A nanobody against the UPF0127 protein PF1050

A phenylalanine on a strand of the UPF0127 protein PF1050, from Pyrococcus furiosus, lay at the centre of the site studied here, where all three complementarity-determining regions (CDRs) of the starting nanobody met it. All structures and outcomes described below came from computation, and none was measured experimentally.

The target sequence was: MLNVTKGKEIRIEVRFADNFIKRFLGLMFRKPRYVLIFVLPLETRINASVHGLFMREAIDVIFLNSNKEVVDLTVLKPWRFYVPKRPAKYIVEGPRGIIEALSVEVGDRLEWNRMI

The starting nanobody was: EVQLVESGGGVVQPGGSLRLSCAASGFTGRFLAMYWYRQAAGIERELIASIFINGIRVYVKSVKGRFTISRDNSENTMYLQMNSLRAEDTGLYYCAKPKTSDSDDGIEVDLNDVYWGQGTLVTVSS

The predicted pose of the binder on its target:
Amino acid sequence: MLNVTKGKEIRIEVRFADNFIKRFLGLMFRKPRYVLIFVLPLETRINASVHGLFMREAIDVIFLNSNKEVVDLTVLKPWRFYVPKRPAKYIVEGPRGIIEALSVEVGDRLEWNRMI
Amino acid sequence: EVQLVESGGGVVQPGGSLRLSCAASGFTGRFLAMYWYRQAAGIERELIASIFINGIRVYVKSVKGRFTISRDNSENTMYLQMNSLRAEDTGLYYCAKPKTSDSDDGIEVDLNDVYWGQGTLVTVSS
């Protein structure tokens, strides 16, 4: 996974969620060892909300617009619900530390080159 | 003040169906999440179904495929459709809603801090 704006990269497995049910089940019941990317049908604020129901550990969450530019980011704790500050097209959920490792800030552009 | 009033509980035979309702009042704006909990004798309350403002519904394994949570925004009412009921489904059913739904900017909500309804009793027996 690459922060294009800052030239920072990490080697981590990238998985895609193909529906909202998988978004629930992705990181919800286990210790995350991968990044999970949700692709929404359109840019949206409320429907891009995330929840930590039944999570065991906090995760890093990055919200991206249709141009893969960061519009918001948060640390989602167990049993918390978060609504992004801006509409998002992509939601990136990953283990704590990926925001720091990639030096992610609002306005940065991200890319993910690995499938699987 | 937020009030949650459950209804629709009763006595039903195994394999039967019931529909529970939760009328919610005393808050402004859209709800962020609502829940159904149940409590069987000698057991702590357990979360069994959730519905979120983004339309996502979550169920525990023991009810998935048999129970359906839904809502009616125009009447501010949540439902639990319970099909294929079993004896182990007997218990007191509570509706719940997170307390901190200030609605508008960068909302972070503690899903454990909830308002409770009074409960409605469901008895599944032959």
């Amino acid at each position: 996974m690459l922060n294009v704006t800052k030239g920072k990269e990490i080697r981590i497995e990238v998985r895609f969620a193909d529906n909202f049910i998988k978004r629930f089940l992705g990181l919800m019941f286990r210790k995350p060892r991968y990044v999970l990317i949700f692709v929404l049908p359109l840019e949206t604020r409320i429907n891009a909300s995330v929840h930590g129901l039944f999570m065991r550990e906090a995760i890093d969450v990055i919200f991206l617009n249709s141009n893969k530019e960061v519009v918001d980011l948060t640390v989602l704790k167990p049993w918390r619900f978060y609504v992004p500050k801006r509409p998002a097209k992509y939601i990136v959920e990953g283990p704590r530390g990926i925001i720091e490792a990639l030096s992610v800030e609002v306005g940065d552009r991200l890319e993910w080159n690995r499938m699987i | 003040e937020v009030q949650l009033v459950e209804s629709g509980g009763g006595v039903v035979q195994p394999g039967g169906s019931l529909r529970l309702s939760c009328a919610a009042s005393g808050f402004t704006g859209r709800f962020l999440a609502m829940y159904w909990y149940r409590q069987a004798a000698g057991i702590e309350r357990e979360l069994i179904a959730s519905i979120f403002i983004n339309g996502i519904r979550v169920y525990v394994k023991s009810v998935k495929g048999r129970f359906t949570i839904s809502r009616d925004n125009s009447e501010n009412t949540m439902y639990l459709q319970m099909n294929s009921l079993r004896a182990e489904d007997t218990g007191l059913y509570y509706c719940a809603k997170p307390k901190t739904s200030d609605s508008d900017d960068g909302i972070e909500v503690d899903l454990n801090d909830v308002y409770w309804g009074q409960g409605t009793l469901v008895t599944v027996s032959s």

Residues were numbered sequentially along each chain, without an antibody scheme. At the start, CDR3 ran alongside the target strand, with binder I107, V109 and L111 making backbone hydrogen bonds to target V83, F81 and W79, respectively. CDR2 and the framework residue L47 covered a neighbouring hydrophobic patch around target L53 and F54.

The first variant carried L111F in CDR3. Besides its backbone bond, the leucine rested against target W79, R80 and F81. Computed binding went down, and the leucine was kept. The variant could not be placed reliably on the target, but a rigid ring may have fitted this space less well than a smaller, branched side chain.

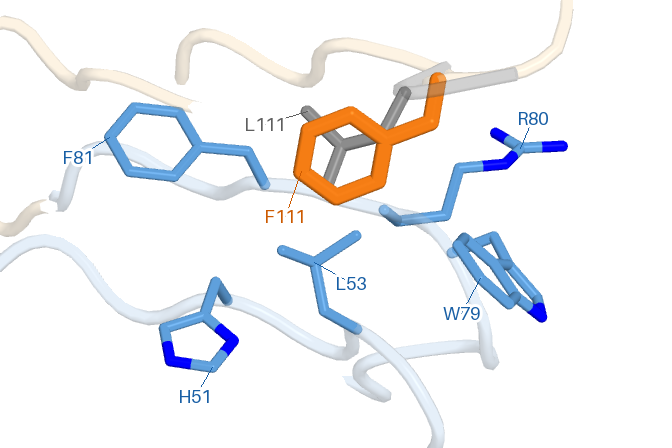
L111F is shown with target H51, L53, W79, R80 and F81, with the old side chain in gray, the new one in orange and target residues in blue. Each close-up shows one of several predicted models, with close polar atoms joined by dashes; some don't hold up in repeat predictions, and the text doesn't count them.

D110V changed the adjacent CDR3 residue, an aspartate that lay against target R80. By the model, this variant was less likely to bind than the start, and it was set aside. The valine's contacts remained uncertain. Removing a negative charge beside the arginine was one plausible cost.

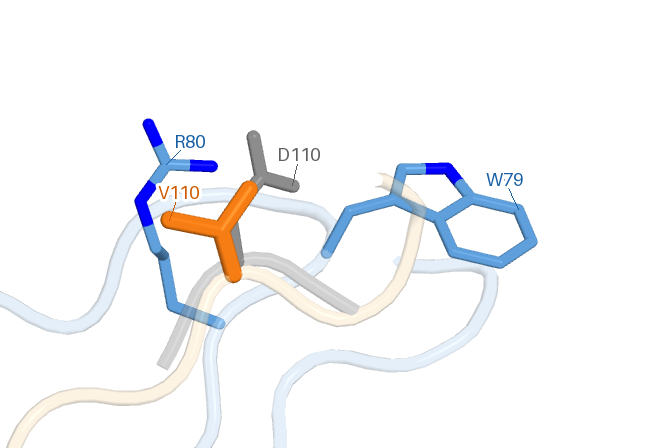
D110V is shown beside target W79 and R80.

In CDR2, F52Y added a hydroxyl group to a ring that touched target H51, L53 and F81. The edit lowered computed binding and was not retained. No dependable structure emerged, although the largely nonpolar surroundings suggested that the hydroxyl lacked either room or a hydrogen-bonding partner.

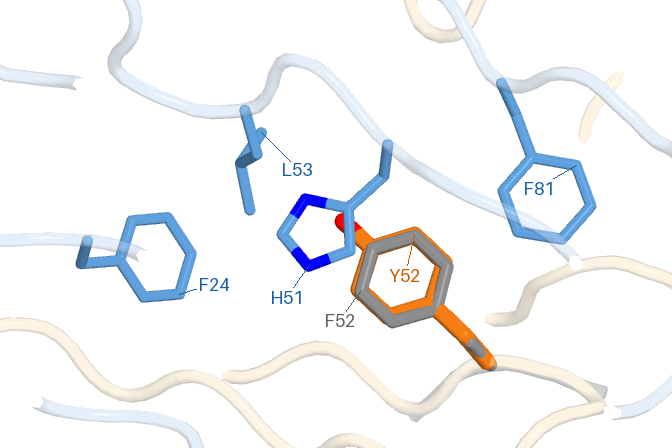
F52Y is shown among target F24, H51, L53 and F81.

N54Y replaced a CDR2 asparagine that contacted target N47 and made a hydrogen bond to the backbone of target S49. Computed binding fell, so the starting design stood. The tyrosine's position was unresolved, but its ring may have been too large for a place so close to the target backbone.

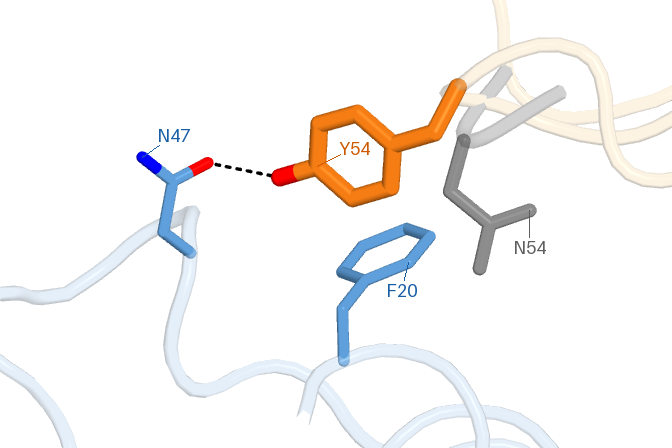
N54Y is shown with target F20 and N47, with the old binder laid onto the new pose.

G106Q put a side chain on a CDR3 glycine that only grazed target R45, Y82, V83 and K85. Computed binding was essentially unchanged, and the glycine stayed. The model did not settle on a binding arrangement, so contacts could not explain the result.

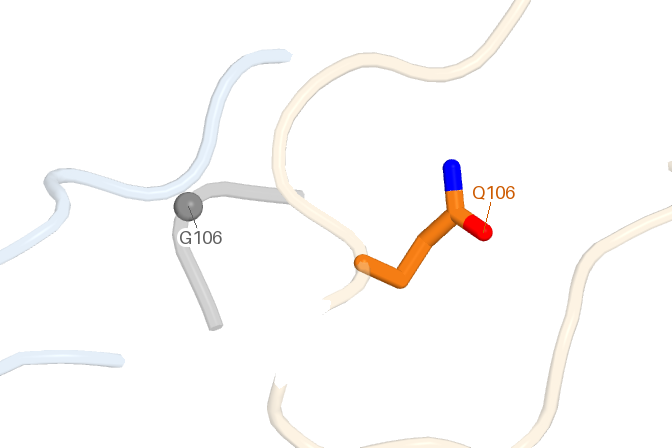
G106Q is shown with the old binder laid onto the new pose and no target residue near enough to draw.

I56S/N112R altered two loops at once. In CDR2, I56 had leaned on target F20, while in CDR3, N112 had lain against target W79. Computed binding went up, and this variant became the best design so far. The new serine only brushed target H51, and the arginine kept the contact with target W79 despite approaching the like charge of target R80. A small polar residue may have suited position 56, or the long arginine may have covered the tryptophan ring more effectively. Neither edit was tested alone, so the gain could be assigned only to the pair.

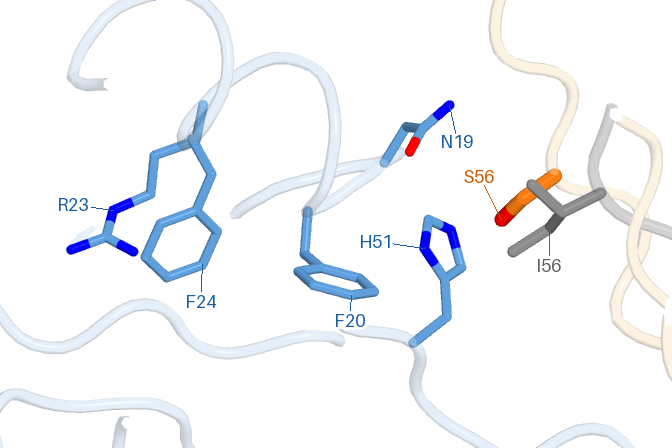
I56S is shown with target N19, F20, R23, F24 and H51.

On this new background, S103L replaced a CDR3 serine in marginal contact with target R45. The model found the variant about as likely to bind as its parent, and the edit was dropped. The leucine reached target I46, and its backbone made a hydrogen bond to target R45. Elsewhere, binder S56 bonded to target H51 and the backbone of binder Y59 to target K22. However, binder K64 came near that same positive lysine, while binder I107 and L111 lost their packing against target V83 and L53, respectively. These gains and losses may have cancelled.

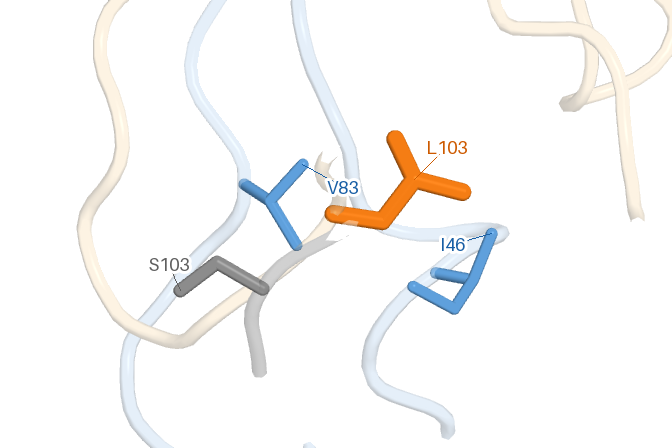
S103L is shown beside target I46 and V83.

S56L/G106E changed two lightly engaged residues, the CDR2 serine near target H51 and the CDR3 glycine that skimmed target R45 and Y82 through K85. Computed binding dropped sharply, and both edits were discarded. There was no trustworthy structure to inspect. Returning a bulky hydrophobic residue to position 56 may have been unfavourable, as may placing a charge at 106, where neutral glutamine had made little difference. The two effects could not be separated.

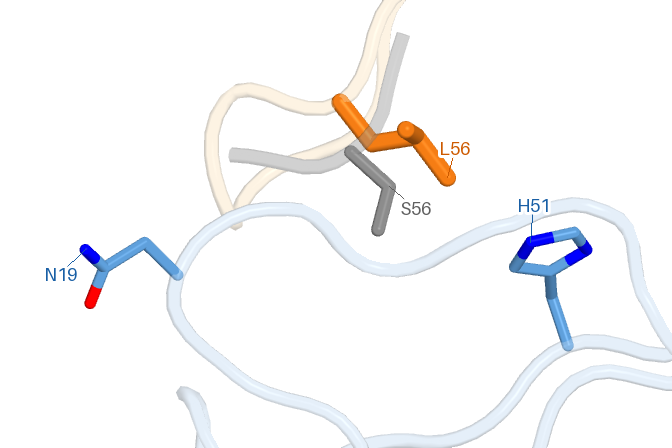
S56L is shown with target N19 and H51.

L32M exchanged the CDR1 leucine that sat against target F81 for a more flexible hydrophobic residue. Computed binding held level, and the leucine was retained. Methionine kept the contact with target F81. In CDR3, G106 gained a backbone bond to target V83, I107 shifted its packing from target V83 to Y82 and K85, and L111 lost touch with target L53. Either side chain at position 32 appeared adequate to cover the phenylalanine.

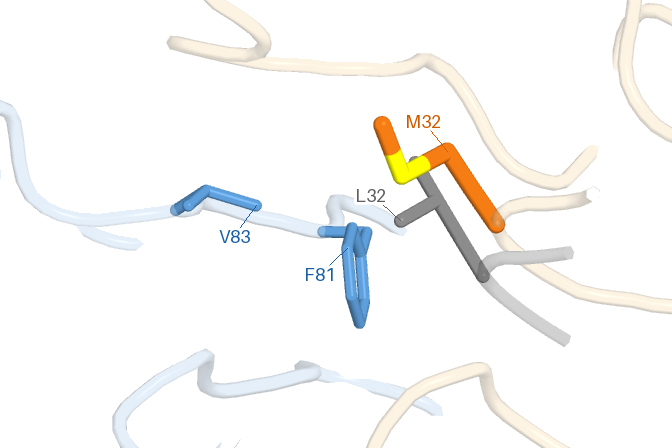
L32M is shown next to target F81 and V83.

R30S/D104S removed two charges near target R45. In CDR1, R30 had brought a like charge close to it, and in CDR3, D104 had made a hydrogen bond to it through the backbone. There was no appreciable change in computed binding, and the pair was not carried forward. Neither serine held a lasting contact with the target. Binder S56 gained a hydrogen bond to target H51, while binder L111 parted from target L53. Relief of repulsion may have offset the lost contacts, or both positions may simply have mattered little.

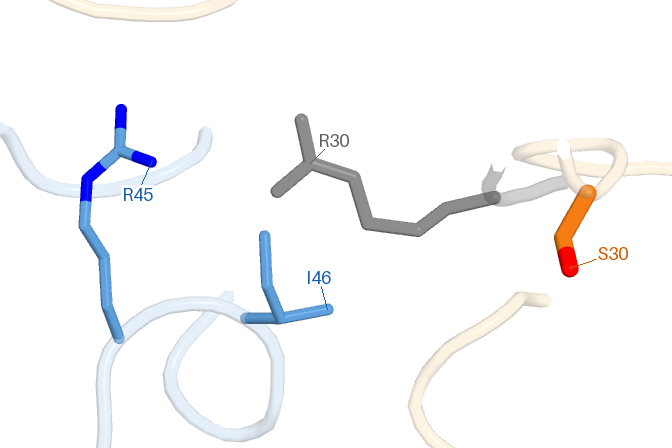
R30S is shown with target R45 and I46.

P98V replaced a proline near the base of CDR3 that had no consistent contact with the target. Computed binding probably went down, and the proline stayed. The valine did not engage the target either, so contacts offered no explanation. Because proline restricts the backbone, an indirect effect on the shape of the loop was possible.

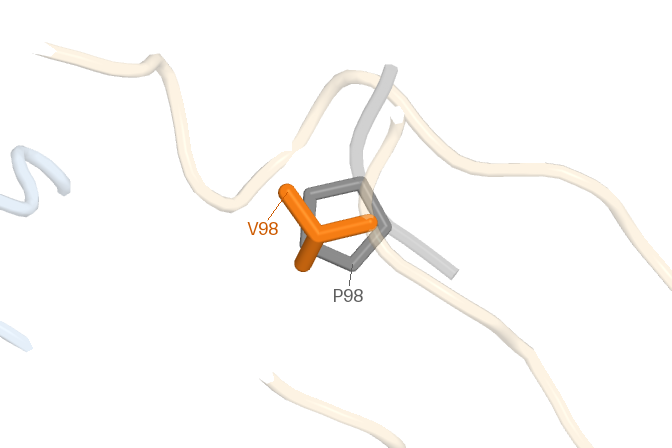
P98V is shown with no target residue close enough to draw.

N54T returned to the CDR2 asparagine that touched target N47 and bonded to the backbone of target S49. Computed binding rose slightly, and the edit joined I56S/N112R in the best design so far. Threonine fitted against both target residues without retaining the hydrogen bond. Taken with N54Y, this suggested that a compact fit mattered more here than that particular bond.

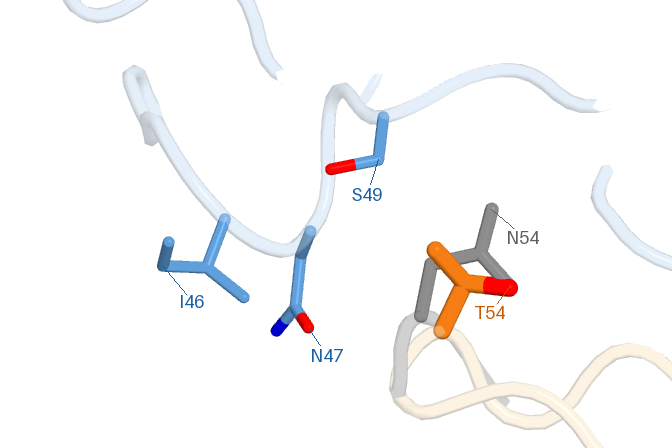
N54T is shown among target I46, N47 and S49.

L111Q introduced a polar amide at the CDR3 leucine, which in this background touched target L53 as well as W79, R80 and F81. By the model, the variant was far less likely to bind, and it was rejected. Its contacts could not be established. Glutamine could in principle have kept the backbone bond to target W79, so the loss more likely reflected poorer hydrophobic packing and the cost of withdrawing an amide from water.

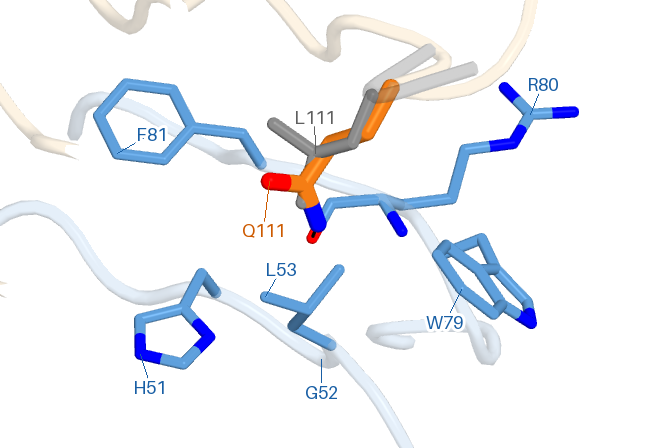
L111Q is shown with target H51, G52, L53, W79, R80 and F81.

S56D placed a negative charge on the CDR2 position whose serine, in the best design so far, made a hydrogen bond to target H51. Computed binding increased, and the aspartate was adopted. It made only glancing contact with the histidine, so direct contacts did not account for the gain. Attraction to the nearby target K22 and R23 was a possible reason, although no salt bridge was seen. The results with isoleucine and leucine were also compatible with a preference for a short polar side chain here.

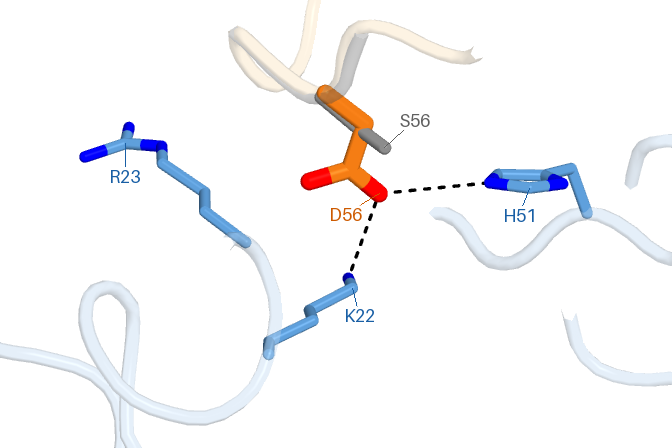
S56D is shown with target K22, R23 and H51.

L111Y substituted tyrosine for the CDR3 leucine, still seated among target L53, W79, R80 and F81 and bonded through its backbone to W79. Computed binding fell steeply, and leucine remained. The model gave no reliable placement for this variant. Tyrosine combined the bulk of phenylalanine with a polar group, and the three substitutions together implied a space selective for both shape and nonpolar character.

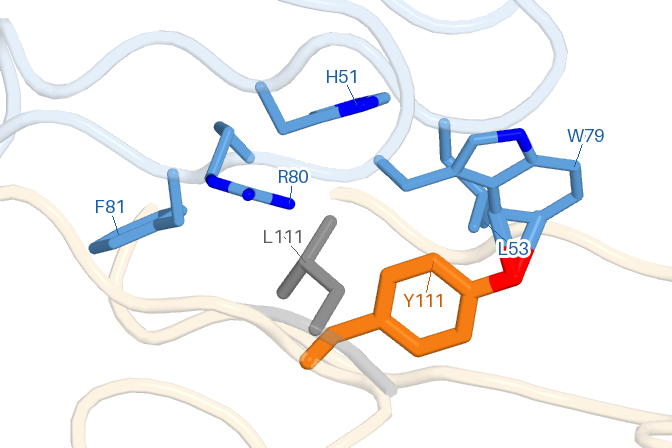
L111Y is shown among target H51, L53, W79, R80 and F81.

The best design overall carried N54T/I56D/N112R relative to the start. By the model it was far more likely to bind than the starting nanobody, although its interface was predicted with only moderate confidence.

Its sequence was: EVQLVESGGGVVQPGGSLRLSCAASGFTGRFLAMYWYRQAAGIERELIASIFITGDRVYVKSVKGRFTISRDNSENTMYLQMNSLRAEDTGLYYCAKPKTSDSDDGIEVDLRDVYWGQGTLVTVSS

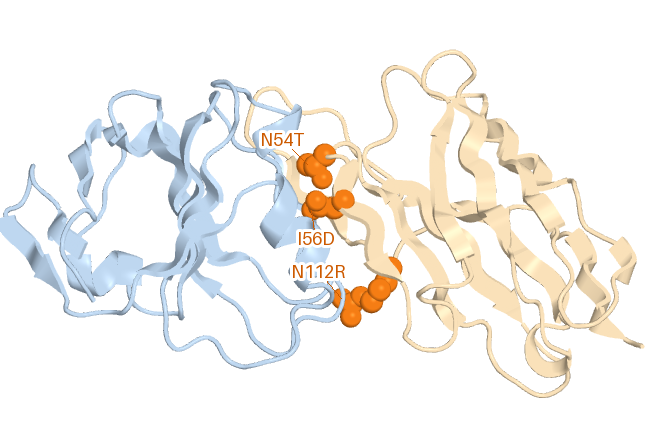
The whole final complex is shown with the target in pale blue, the binder in pale orange and the side chains that differ from the start as orange spheres.

Overall, the predictions favoured a binder that paired its backbone with the target strand and covered the adjoining hydrophobic surface. Binder I107, V109 and L111 supplied the backbone bonds, while binder L32, L47, F52, V58 and L111 between them covered target L53, F54, W79 and F81. Among the side chains tried, leucine was preferred at binder position 111, phenylalanine at 52 and aspartate at 110, beside target R80. Position 32 accepted either leucine or methionine.

Around this core, the predictions favoured polar residues on the binder: a compact threonine at 54, an aspartate at 56 and possibly an arginine at 112, whose contribution was never isolated. Edits at 30, 103, 104 and 106 brought no computed gain. The changes to avoid, by the model, were aromatic or polar residues at 111, a hydroxyl on the ring at 52, a large ring at 54, valine in place of the acid at 110, the pairing of leucine at 56 with glutamate at 106, and probably the loss of proline at 98.